Student: The target is a bacterial DUF2442 domain-containing protein: MPRVVKVEPRADYCLYAKFSDGVEGEVDLSQRLFGPVFEPLREVSLFNQASIDEYGVICWPNGADLAPDALHAQLLAAVSVQR

The starting design is a 94-residue minibinder: ESYYEFFRRFYEALAAEGIDFENLSREEFRRLFERFKRENGADFFRRSYSASGVRAILQVIREDPERAERLFEEYGGGPEDPYDYFYERYFLAQ

Where do they meet?

Tutor: The target offers an acidic patch at D53 and D65 near Y55, a stretch from L66 to D69, and a nonpolar surface around F34 beside R32. The binder meets these mainly with helix 2, the loop leading into helix 3, and helix 5 with its preceding loop. All structures and outcomes here are computed predictions, untested by experiment. Residues belong to the binder unless I call them the target's.

Student: What do S50->I and D81->Y do in round 1?

Tutor: They are predicted to impair binding. Loop position 50 keeps its contacts, while tyrosine 81 finds new ones but gives up aspartate's salt bridge to target R32 and hydrogen bond to target A67, the likelier cost.

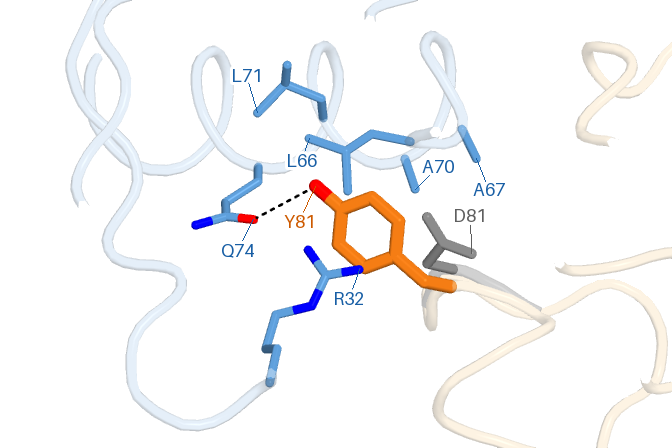
D81->Y near target R32, L66 and A70, with the old side chain gray, the new orange and target residues blue. Each close-up shows one of several predicted models, with close polar atoms joined by dashes; only those that persist from model to model count as bonds in the text.

Student: And F91->S in round 2?

Tutor: It comes out behind in the prediction. Neither residue at this helix 5 position steadily touches the target, but D84 and L92 lose contact with target F34, suggesting an indirect effect.

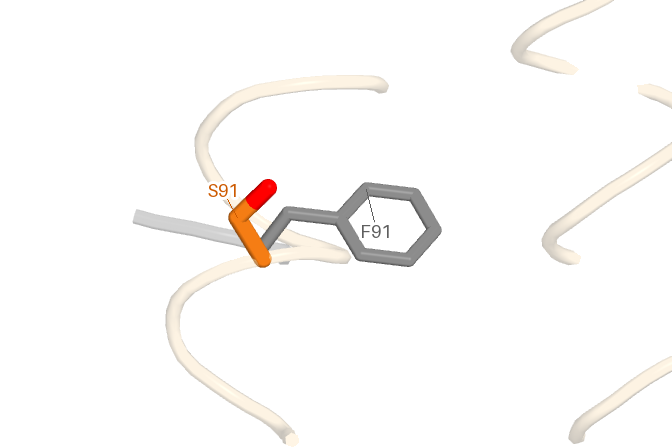
F91->S, with no target residue close enough to draw.

Student: Round 3 combines R31->E, S48->H and A56->F.

Tutor: This is predicted to improve binding and becomes the reference, the design subsequent edits build on. H48 keeps serine's loop contacts, reaches target V57 and hydrogen-bonds to the backbone of target P2 and Y55. E31 bonds to target Y55 despite the like charge of target E54 nearby; F56 makes no steady contact. Histidine's reach may help, but no edit is isolated.

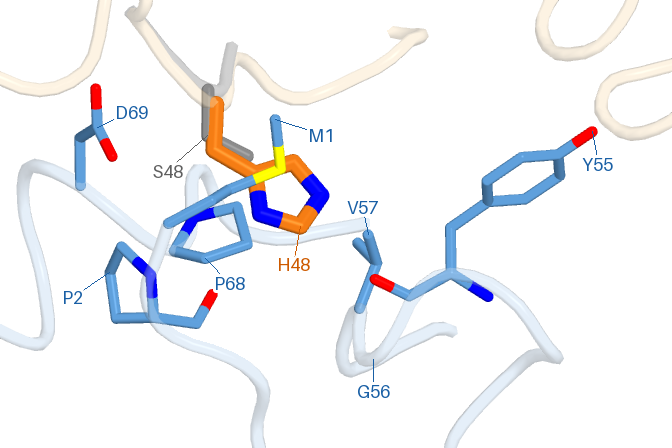
S48->H near target P2, Y55, V57 and D69.

Student: What about H48->S and P82->I in round 4?

Tutor: The pair underperforms badly in silico. Serine gives up histidine's added contacts, and isoleucine loses proline's light touch on target A67. Proline's rigidity may also help shape the start of helix 5.

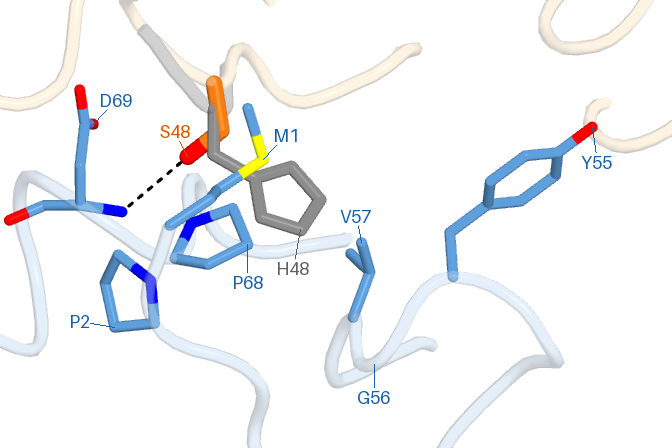
H48->S near target P2, Y55 and V57.

Student: Round 5 tries H48->I alone.

Tutor: It is predicted to destabilize the complex greatly. Isoleucine touches only target P68, and the position's hydrogen bonds vanish. A branched aliphatic side chain seems a poor substitute for the flat, polar ring.

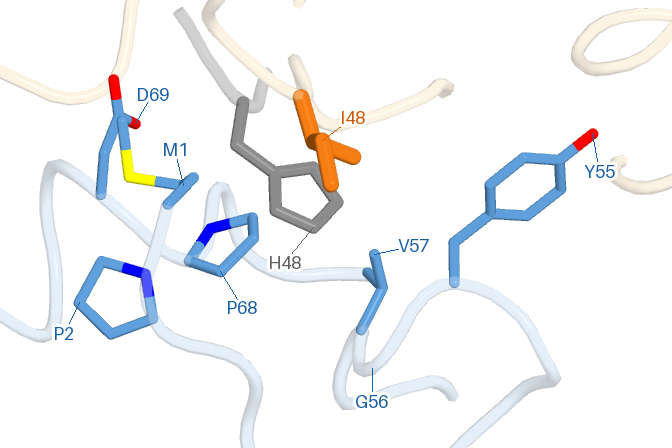
H48->I near target V57, P68 and D69.

Student: How do E31->V, R46->E and D81->P fare in round 6?

Tutor: They come out far behind in the prediction. Valine loses the bond to target Y55, and proline rests on target A70 without aspartate's salt bridge or hydrogen bond. Loop position 46 has no steady contact either way.

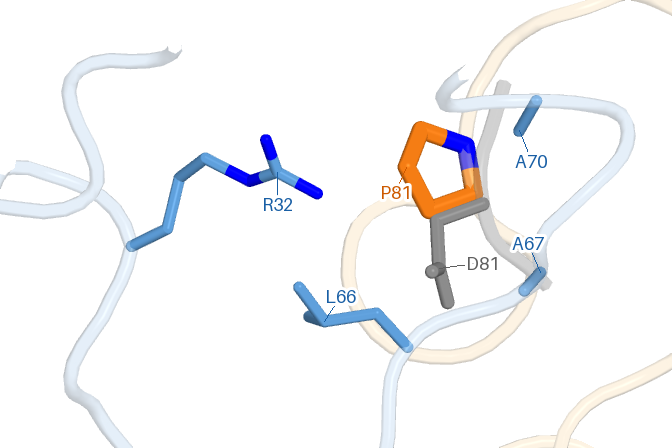
D81->P near target R32, A67 and A70.

Student: And Y87->N in round 7?

Tutor: It is predicted to impair binding severely. The helix 5 tyrosine lies across target F34, G35 and P36. Asparagine reaches only the first, and its new backbone bond apparently cannot replace the ring's broad coverage.

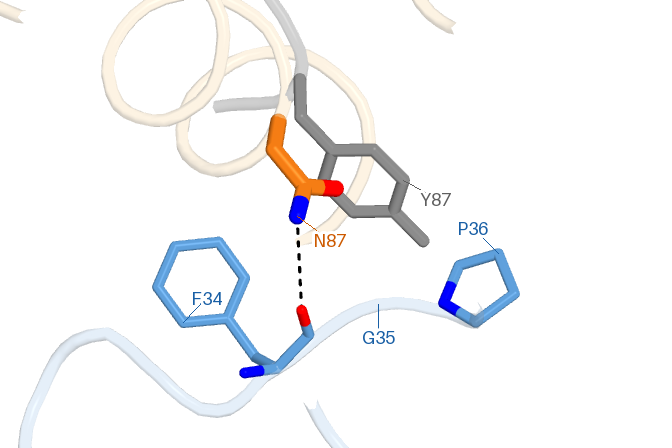
Y87->N beside target F34, G35 and P36.

Student: Round 8 brings R30->K, E80->K and D81->L.

Tutor: In silico, they underperform by a wide margin. K30 still touches target Y55 but loses the salt bridge to target D65, while L81 cannot pair with target R32. Position 80 had only grazed target A70, so the lost charge pairs probably matter more.

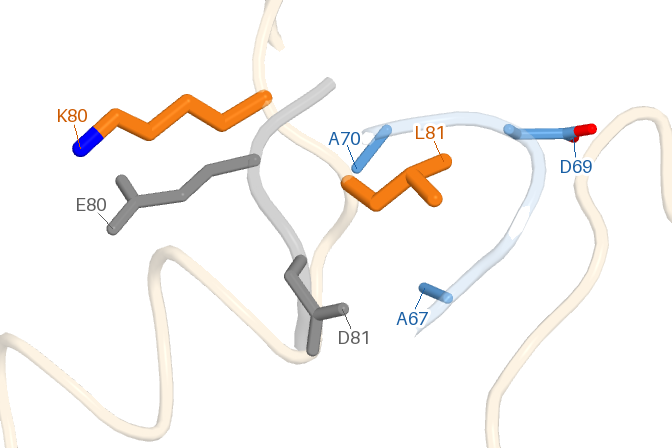
D81->L and E80->K near target A67, D69 and A70, with the old binder laid onto the new pose.

Student: What follows from S52->Y and Y83->D in round 9?

Tutor: They are predicted to destabilize the complex sharply. The variant cannot be placed reliably, so its contacts are unknown. Tyrosine may crowd the spot where small S52 bonds to target D65, and aspartate seems ill suited to Y83's place against target F34 and F38.

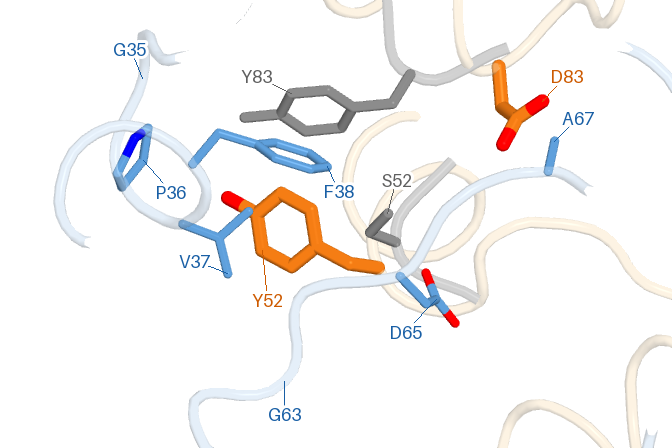
S52->Y and Y83->D with target F38, D65 and A67.

Student: Round 10 has E31->Q, D81->L and L92->F.

Tutor: The prediction puts them far behind. F92 touches target F34 just as leucine did, but Q31 loses the bond to target Y55 and L81 the bridge to target R32, plausibly the main costs.

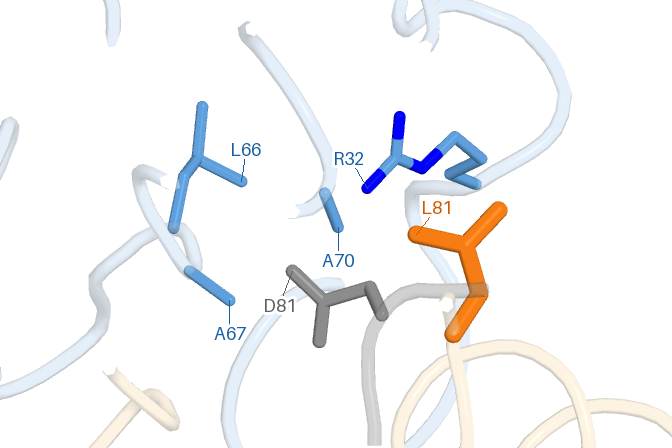
D81->L near target R32, A67 and A70.

Student: What of H48->F, A51->M and Y83->E in round 11?

Tutor: Together they are predicted to impair binding greatly. Phenylalanine fills much of histidine's site, but its ring cannot form the same hydrogen bonds. M51 keeps the backbone bond to target D65, while charged E83 abandons target F34 and F38.

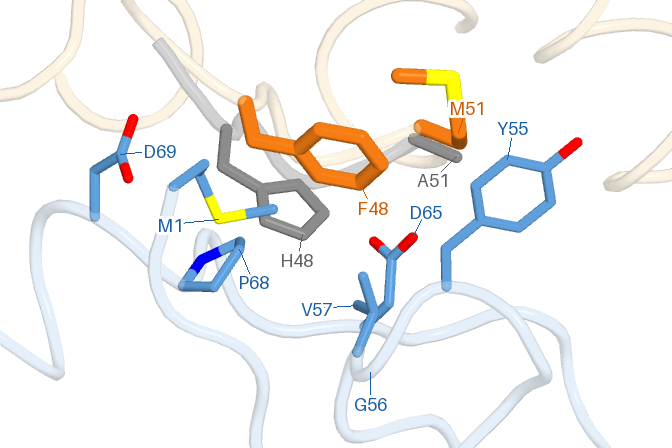
H48->F and A51->M near target Y55, V57 and D65.

Student: And E34->K, E80->L and Y87->F in round 12?

Tutor: They underperform heavily in silico. K34 loosens contact with target Y55, F87 no longer reaches target P36, and position 80 still grazes target A70. Tyrosine's hydroxyl may matter, though its effect is not separated here.

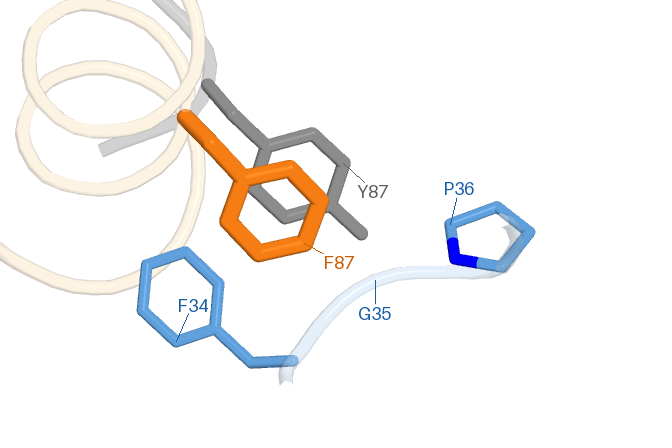
Y87->F beside target F34, G35 and P36.

Student: Round 13 applies F91->S to the current reference.

Tutor: It comes out ahead in the prediction and is carried forward. Neither residue holds a target contact, so the contacts do not explain the gain. The contrast with round 2 suggests that the surrounding sequence matters.

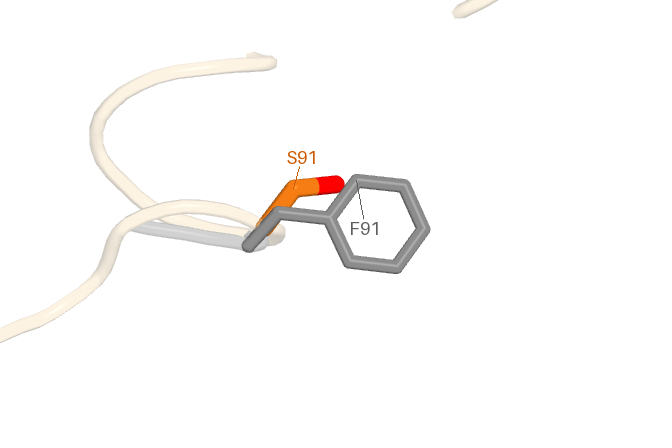
F91->S, with no target residue within drawing range.

Student: Round 14 combines H48->S, Y83->Q and E88->R.

Tutor: That set is predicted to destabilize the complex strongly. Serine again loses histidine's reach, and Q83 keeps target F38 but loses target F34. R88 adds a bond to the backbone of target Q31, apparently too little compensation.

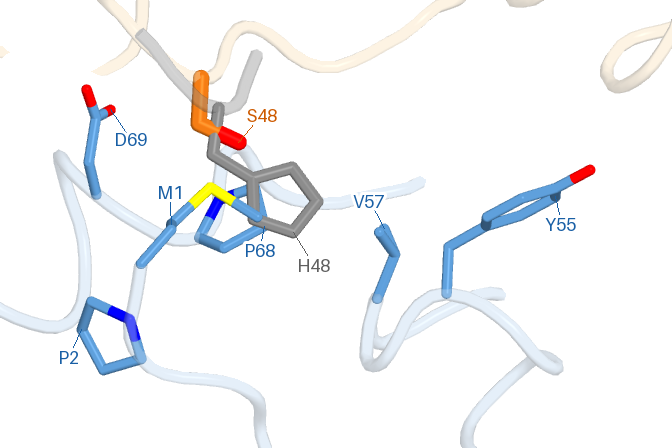
H48->S near target M1, V57 and D69.

Student: What about R30->V with E88->R in round 15?

Tutor: The pair outperforms the reference in silico, and both edits are kept. V30 stays against target Y55 without the bridge to target D65. R88 retains target F34 and bonds to the backbone of target Q31, as glutamate's side chain did not. Elsewhere, R47 gains a salt bridge to target D69 and D84 loses one to target R32. Either edit could be responsible.

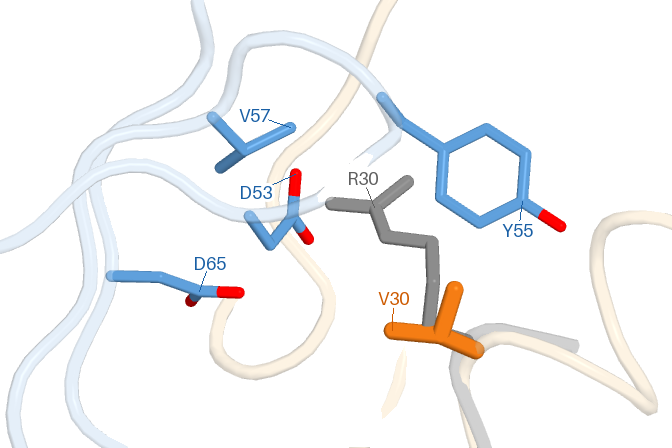
R30->V near target D53, Y55 and D65.

Student: Round 16 tries E31->L, S50->Q and E80->R.

Tutor: They land far behind in the prediction. Positions 50 and 80 keep their contacts, but leucine loses the bond to target Y55, and H48 slips off target Y55 and V57, suggesting a disturbed loop.

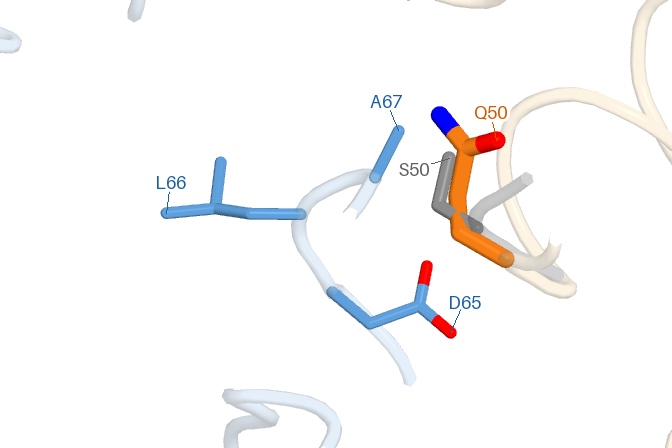
S50->Q beside target D65, L66 and A67.

Student: And R26->K with H48->A in round 17?

Tutor: They are predicted to impair binding. Lysine in helix 2 preserves the bridges to target D53 and D65 but loses arginine's fit against target C59 and G63. Alanine falls short of target Y55 and V57. Lost packing at either position could explain it.

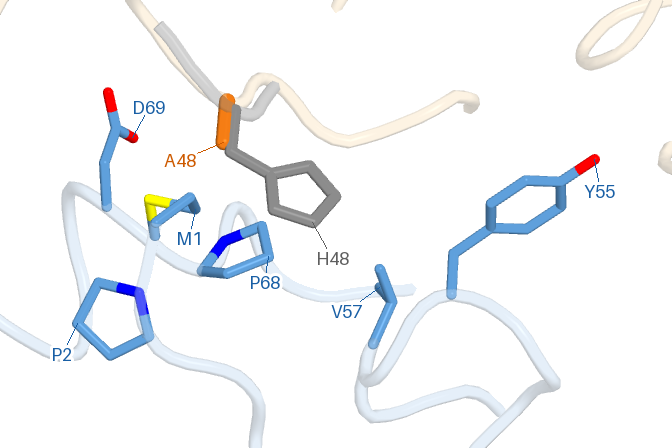
H48->A near target Y55, V57 and P68.

Student: How do S50->T and D81->L do in round 18?

Tutor: They underperform severely in silico. Threonine bonds to target D65 but leaves target L66. Leucine again trades the bridge to target R32 for contact with target A70, seemingly a poor exchange.

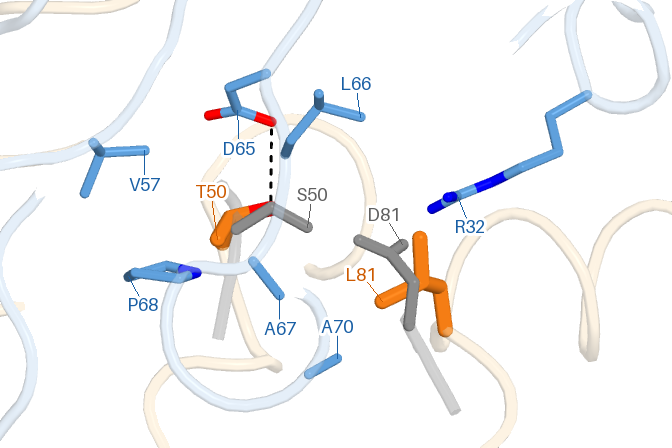
S50->T and D81->L near target R32, D65 and A70.

Student: Round 19 brings R26->N, H48->Y and R88->M.

Tutor: These are predicted to destabilize the complex greatly, and no dependable binding arrangement emerges. Neutral asparagine cannot keep R26's salt bridges, methionine lacks arginine's hydrogen-bond donors, and tyrosine may be too large at 48, but these explanations are inferences.

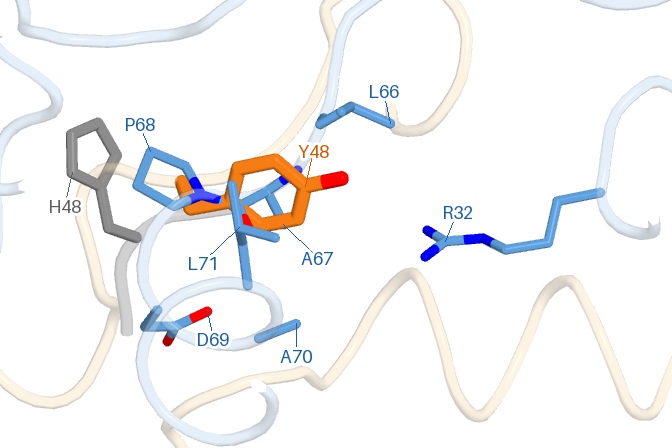
H48->Y with target A67, P68 and D69, the variant laid onto the earlier design's pose.

Student: Which design is best overall?

Tutor: The round 15 reference, carrying R30->V, R31->E, S48->H, A56->F, E88->R and F91->S, comes out far ahead of the start, with a confidently predicted interface: ESYYEFFRRFYEALAAEGIDFENLSREEFVELFERFKRENGADFFRRHYSASGVRFILQVIREDPERAERLFEEYGGGPEDPYDYFYRRYSLAQ

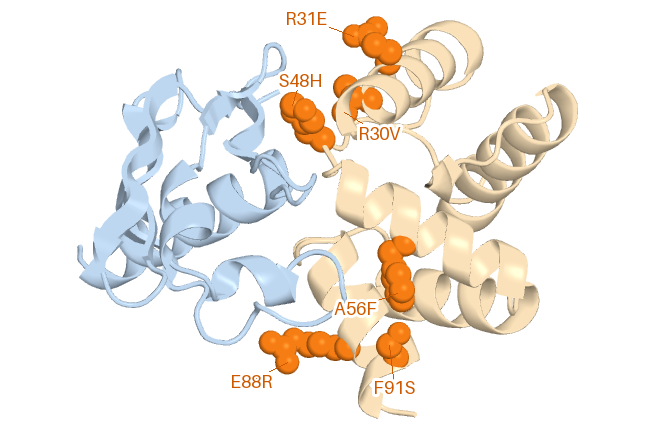
The final complex, with the target pale blue, the binder pale orange and side chains that differ from the start as orange spheres.

Student: What does this target want from a binder?

Tutor: The predictions favor histidine at 48, reaching between target Y55 and D69, and tyrosine at 87, covering target F34 to P36. Single edits support both. Combined edits suggest keeping aspartate at 81 opposite target R32, an aromatic Y83 against target F34 and F38, arginine at 26 on the acidic patch, a small polar S52 at target D65, and E31 bonded to target Y55. Valine at 30 and arginine at 88 are favored as a pair.

The predictions argue against replacing D81 with a nonpolar residue, swapping the rings at 83 and 87 for smaller polar side chains, or stripping position 48 of its reach or hydrogen bonding.